Nanobody variants against a Megamonas hypermegale sensory transduction regulator

The target is a sensory transduction regulator from Megamonas hypermegale: MNNKAAKFQEYLTANNITGFNHEEFSDEFHTVMFRSRIMIKGQEIPMAIILDDSIYRMIRIQLVSSVENTTEVVSYLNKLNAKYKSYKFYLTEQNNLILDSCIMGKDEDESEVIIAVLNNIIKQMQDEYSDLMHVVWSK

The starting nanobody, numbered sequentially rather than by an antibody scheme: QLQLVESGGGLVQAGGSLRLSCTASGSAYRMGWFRQGPGKEREFVAMILVGDGSTYYVDSVKGRFTISRDNAKNTLYLQMNSLKSEDTAVYYCAAVLSPGDWFYDYWGKGTRVTVSS

Structure prediction before any mutation:
């Protein structure tokens, strides 16, 4: 387990945070994916915290699988991306609707920052989720 | 449209062994086993990267379970040894199709494993 992931695991344990499990990859950057689910407007949404040997920390949330209404969704996501500074929305090549937040920071304080950013995203998505889903399902 | 079909579940006594199979209708990038015990949430068990064969296991099964794959048959296996009553669960095969995806989007219907004392 890389150092950032080890510190994050220690943070979860020290704060009695349950509901994460993880997978480790044998890749160049020794990537560790911490997987959980979050609640947005009563829906369980998959999310991951991705930590590796780089200076980056990634929060990734899969809001929708396999969007069909891609043109309208992309236009709407562009408006959301102009509104918010700390994270981005996009469709993958498989048309999965992703929210990413990338964090750079000092190793010793990063676990608290990661959780604070995640909580802000959850709070902001309570306000945005219904309108976003209307666009996703409108056609 | 990847389809996953598990088999090999059953009743086994504690300390016994069982081998699960999962036949896939096509290729995947990453495959894994998950399980859901009575009254519990579904949990990760083991993963294999199809390309290089590297694996990862949850701590509770390390040294007892072995994940493997037969690429020619598109079949994923889970060899479960030294079974304990807490291993009782429905076991699910799951897959990720491409390196850019982080979440398991393809799931089998599951196979039941019951470990009796």
């Amino acid at each position: 387990m890389n150092n950032k992931a080890a510190k994050f695991q220690e943070y979860l344990t020290a704060n009695n945070i349950t509901g994460f499990n993880h997978e480790e990859f044998s890749d160049e950057f020794h990537t560790v994916m911490f997987r959980s689910r979050i609640m947005i407007k009563g829906q369980e949404i998959p999310m991951a915290i991705i930590l590796d040997d780089s200076i980056y920390r990634m929060i990734r949330i899969q809001l929708v699988s396999s969007v069909e209404n891609t043109t309208e969704v992309v236009s709407y996501l562009n408006k959301l991306n102009a509104k918010y500074k700390s994270y981005k929305f996009y469709l993958t090549e498989q048309n999965n609707l992703i929210l990413d937040s990338c964090i750079m920071g000092k190793d010793e304080d990063e676990s608290e920052v990661i959780i604070a950013v995640l909580n802000n995203i959850i709070k902001q998505m309570q306000d945005e989720y219904s309108d976003l889903m209307h666009v996703v399902w409108s056609k | 449209q990847l389809q996953l079909v598990e088999s090999g579940g059953g009743l086994v006594q504690a300390g016994g062994s069982l081998r699960l199979s999962c036949t896939a209708s096509g290729s995947a990038y990453r495959m894994g086993w998950f399980r859901q015990g009575p009254g519990k949430e579904r949990e990760f068990v083991a993963m294999i990267l199809v390309g290089d064969g590297s694996t990862y296991y949850v701590d509770s099964v390390k040294g007892r379970f072995t994940i493997s794959r037969d690429n020619a048959k598109n079949t994923l296996y889970l060899q479960m040894n030294s079974l304990k009553s807490e291993d009782t669960a429905v076991y699910y095969c799951a897959a990720v199709l491409s390196p850019g995806d982080w979440f398991y989007d393809y799931w089998g219907k599951g196979t039941r494993v019951t470990v009796s004392s």

Every structure and every change in binding below comes from prediction, not measurement.

1. The first candidate makes two edits to the nanobody, glycine 100 to leucine and phenylalanine 103 to leucine. Gly100 only grazes target Arg60, while Phe103 rests against target Pro46, Met47, Ala48, Arg60 and Gln62. The pair is predicted to diminish binding sharply, so the starting design remains the current lead. No reliable complex emerges. Lost aromatic surface or lost glycine flexibility could be responsible.

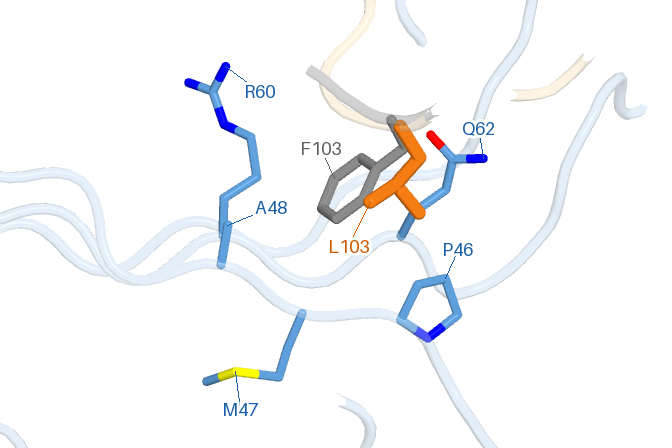
Phenylalanine 103 to leucine, overlaid on the earlier pose, with the old side chain gray, the new one orange, and target Pro46, Met47, Ala48, Arg60 and Gln62 blue. Only one of the repeated predictions is pictured each time, with dashes for its possible hydrogen bonds; the text goes by what most predictions agree on, which may be fewer bonds.

2. Next is methionine 47 to arginine, at a nanobody position touching target Phe25. This is predicted to diminish binding greatly. The model cannot place the variant with confidence, perhaps because a charged group fits poorly beside that nonpolar ring.

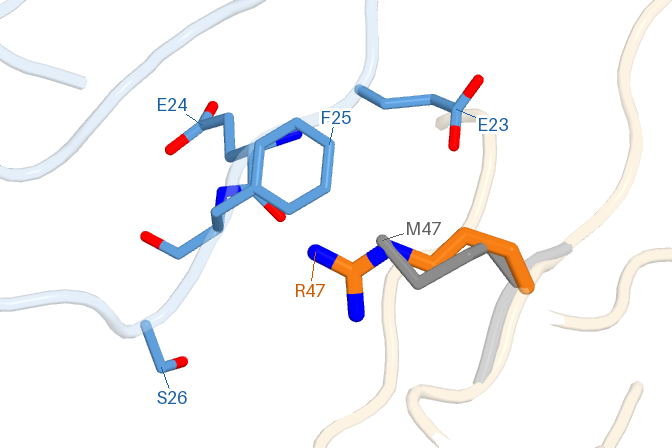
Methionine 47 to arginine, overlaid on the earlier pose, with target Glu23, Glu24, Phe25 and Ser26.

3. The edit tryptophan 102 to methionine replaces a ring system lying across target Phe25, Thr31, Met33, Ile50 and Arg60. Predicted binding is strongly diminished, and no dependable pose results. Although hydrophobic, a flexible methionine probably cannot stand in for a broad, flat surface.

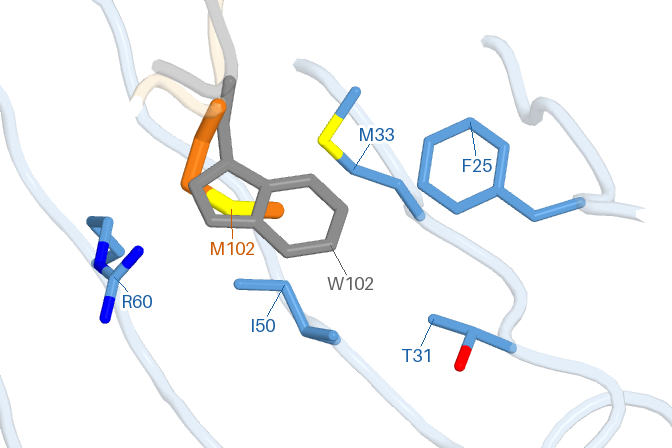
Tryptophan 102 to methionine, with target Phe25, Thr31, Met33, Ile50 and Arg60.

4. Changing the nanobody's methionine 47 to tyrosine revisits the contact with target Phe25. It is predicted to diminish binding severely, leaving the new contacts uncertain. Taken with the arginine result, this suggests limited room for a bulky side chain with a polar end.

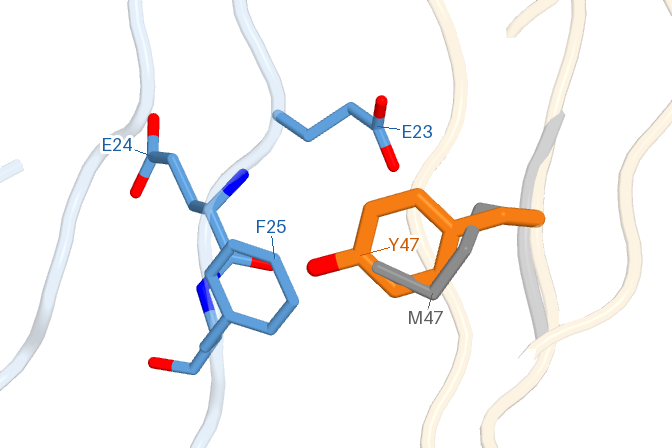
Methionine 47 to tyrosine, overlaid on the earlier pose, with target Glu23, Glu24 and Phe25.

5. This candidate changes tryptophan 102 to phenylalanine, over the target patch that includes Phe25, Met33 and Ile50. Binding is predicted to stay about level, and the current lead keeps its tryptophan. Phe102 holds on to target Met33, Ile50 and Arg60 but no longer reaches Phe25 or Thr31. Given the methionine result, an aromatic face seems to matter more than its full size.

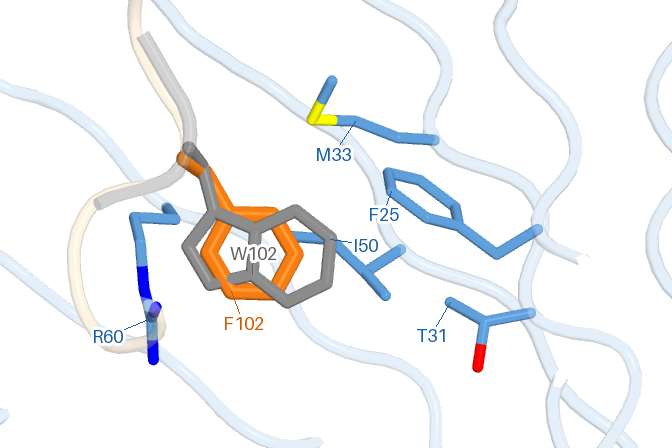
Tryptophan 102 to phenylalanine, with target Phe25, Thr31, Met33, Ile50 and Arg60.

6. Nanobody Arg30 forms a salt bridge with target Glu23 and leans on Phe25. Changing arginine 30 to asparagine is predicted to diminish binding heavily. There is no trustworthy pose to inspect, but a short, neutral amide would presumably lose both the charge pairing and the reach.

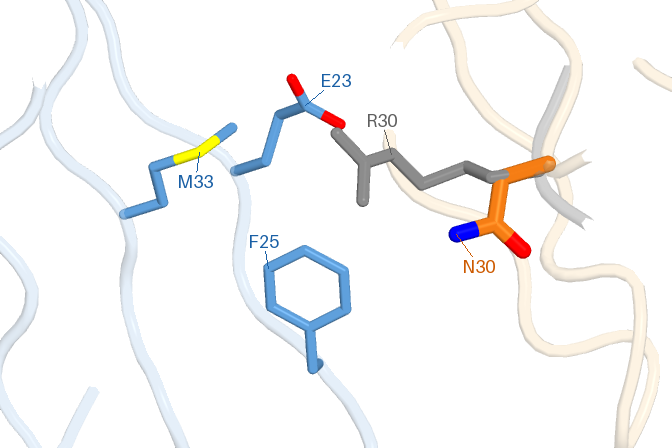
Arginine 30 to asparagine, overlaid on the earlier pose, with target Glu23, Phe25 and Met33.

7. Two edits come together: tyrosine 56 to serine and tyrosine 104 to lysine. Tyr56 hydrogen-bonds to target His22 and lies along the strand from His22 to Glu24, while Tyr104 touches and hydrogen-bonds to target Glu23. The combination is predicted to diminish binding greatly and yields no convincing complex. Removing both rings probably weakens the hold on this strand, though their shares cannot be separated.

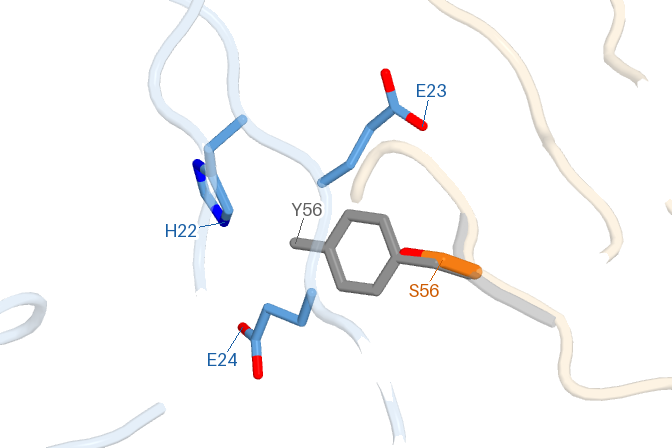
Tyrosine 56 to serine, overlaid on the earlier pose, with target His22, Glu23 and Glu24.

8. Here tyrosine 56 to valine accompanies serine 98 to threonine. Tyr56 covers the same target strand, and Ser98 just brushes target Gln94. Predicted binding is much diminished, with the pose unresolved. Valine lacks tyrosine's reach and hydroxyl, a plausible cause, but the threonine may also contribute.

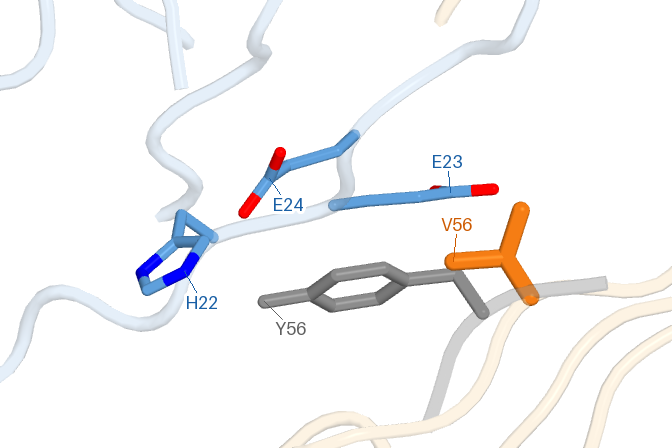
Tyrosine 56 to valine, with target His22, Glu23 and Glu24.

9. The single edit phenylalanine 103 to serine alters the residue covering target Pro46 to Ala48, Arg60 and Gln62. It is predicted to diminish binding steeply. No secure placement is found, likely because a small polar side chain leaves this wide patch of strand surface uncovered.

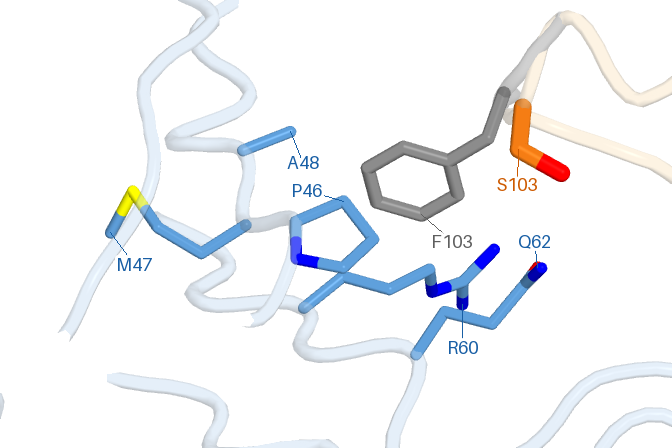
Phenylalanine 103 to serine, overlaid on the earlier pose, with target Pro46, Met47, Ala48, Arg60 and Gln62.

10. Nanobody Asp101 makes only glancing contact with target Thr92, Gln94 and Asn96. The edit aspartate 101 to glutamate is predicted to boost binding, and this candidate becomes the current lead. Glu101 hydrogen-bonds to target Thr92, Asn96 and the backbone of Gln94, and also nestles against Thr92 and Gln94. The extra methylene apparently brings the same charged group within reach of these polar partners.

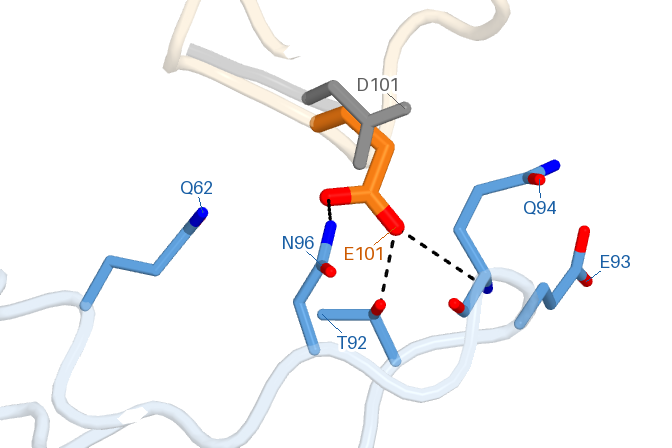
Aspartate 101 to glutamate, with target Gln62, Thr92, Glu93, Gln94 and Asn96.

11. With Glu101 carried forward, leucine 49 to isoleucine changes another nanobody residue touching target Phe25. The edit is predicted to boost binding and joins the current lead. Ile49 meets the same ring, so the contacts alone do not explain the gain. Branching closer to the backbone may give a snugger fit.

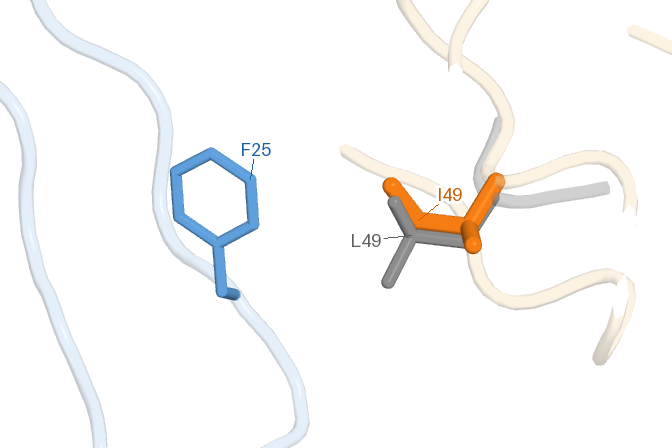
Leucine 49 to isoleucine, with target Phe25.

12. Now comes tyrosine 56 to asparagine, at the contact with target His22, Glu23 and Glu24. This is predicted to diminish binding, and the current lead stands. Asn56 touches target Glu24 and hydrogen-bonds to its backbone but gives up His22 and Glu23. Elsewhere, nanobody Phe103 loses a contact with target Met33. The new bond seemingly cannot make up for the ring's wider coverage.

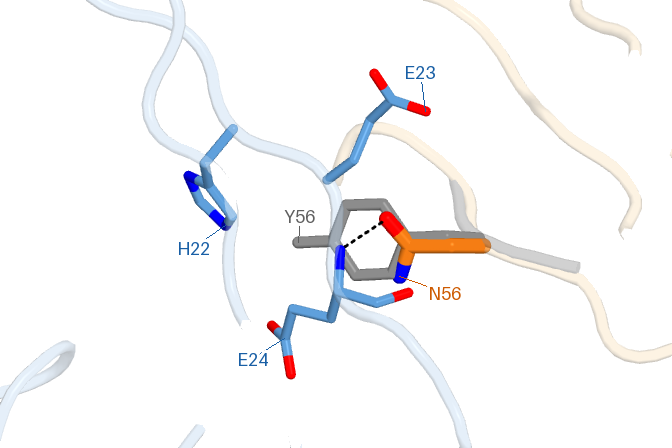
Tyrosine 56 to asparagine, with target His22, Glu23 and Glu24.

13. In the current lead, Asp105 hydrogen-bonds to target Gln62 and Asn96. Changing aspartate 105 to asparagine is predicted to diminish binding sharply, and the candidate is set aside. It has no reliable pose. The edit preserves size while removing a charge, which might disturb those hydrogen bonds in this version of the nanobody's loop.

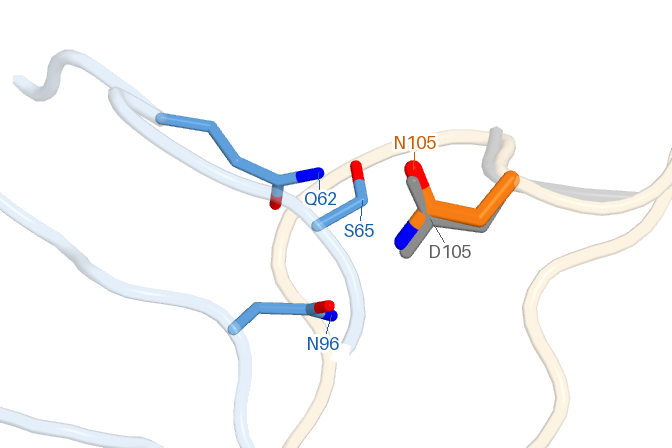
Aspartate 105 to asparagine, overlaid on the earlier pose, with target Gln62, Ser65 and Asn96.

14. This candidate combines proline 99 to arginine with aspartate 105 to asparagine. Pro99 has no consistent target contact, while Asp105 bonds to target Gln62 and Asn96. Together the edits are predicted to boost binding, and both enter the current lead. Asn105 keeps only the bond to Gln62, nanobody Phe103 gains contact with target Ile61, and Arg99 finds no lasting partner on the target. Comparison with candidate 13 shows that Arg99 makes the difference when Asn105 is present, although it is never tested alone. Its effect is probably indirect: replacing a rigid proline may let the loop settle differently.

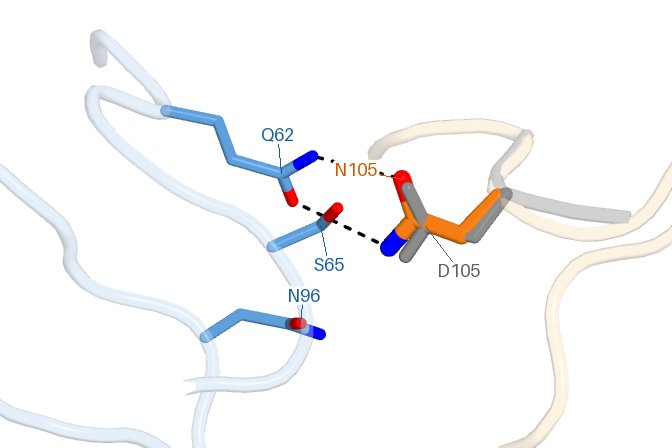
Aspartate 105 to asparagine in the paired candidate, with target Gln62, Ser65 and Asn96.

15. The edit tyrosine 56 to arginine replaces the ring that bonds to target His22 and lies along Glu23 and Glu24. It is predicted to diminish binding greatly, and no credible complex forms in the model. The nearby target glutamates might seem to invite a positive charge, but the results at this position suggest that tyrosine's shape and hydrogen bond count for more.

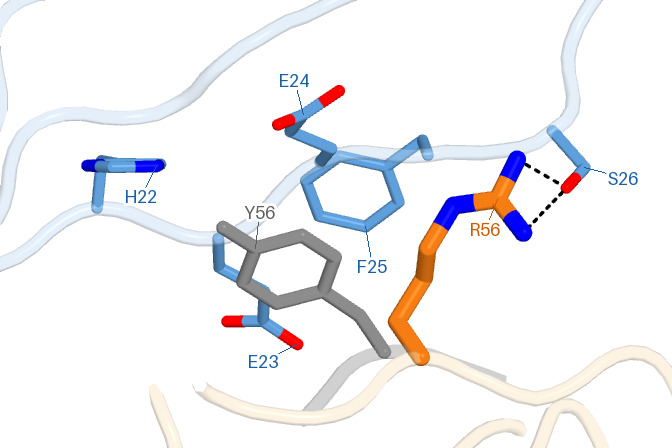
Tyrosine 56 to arginine, with target His22, Glu23, Glu24, Phe25 and Ser26.

Candidate 14 ranks best overall. It carries leucine 49 to isoleucine, proline 99 to arginine, aspartate 101 to glutamate and aspartate 105 to asparagine. Together these are predicted to boost binding greatly over the start, with a confidently modelled interface.

Its sequence is: QLQLVESGGGLVQAGGSLRLSCTASGSAYRMGWFRQGPGKEREFVAMIIVGDGSTYYVDSVKGRFTISRDNAKNTLYLQMNSLKSEDTAVYYCAAVLSRGEWFYNYWGKGTRVTVSS

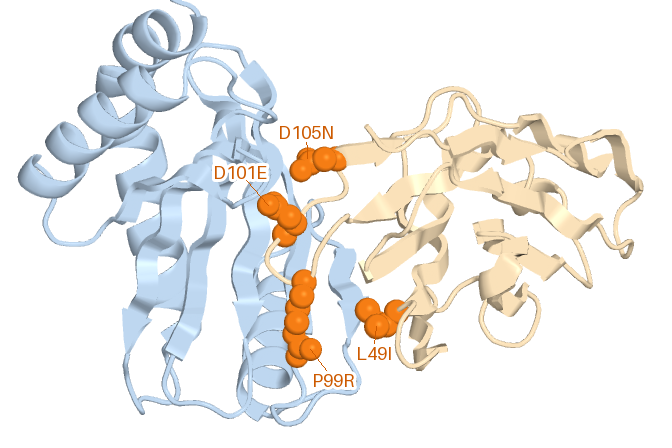
The final complex, with the target pale blue, the nanobody pale orange, and side chains that differ from the start as orange spheres.

Against this target, the predictions favor aromatic side chains laid across its strands. Nanobody position 102 accepts tryptophan or phenylalanine over target Met33, Ile50 and Arg60. Position 103 favors phenylalanine on the neighboring patch, and position 56 favors tyrosine along target His22 to Glu24. Around target Phe25, the preferred nanobody residues are the nonpolar Met47 and Ile49. Target Glu23 is met by a salt bridge from nanobody Arg30 and a hydrogen bond from Tyr104. The nanobody's Phe34, Glu41 and Phe44 also contact the target in the final model, but their importance is untested.

At the polar patch around target Thr92 and Asn96, the predictions favor the reach of glutamate at nanobody position 101. Position 105 hydrogen-bonds to target Gln62, with asparagine favored only alongside Arg99. The predictions argue against giving up the rings at nanobody positions 56, 102 or 103, putting arginine or tyrosine at 47, or trading Arg30 for a short, neutral residue.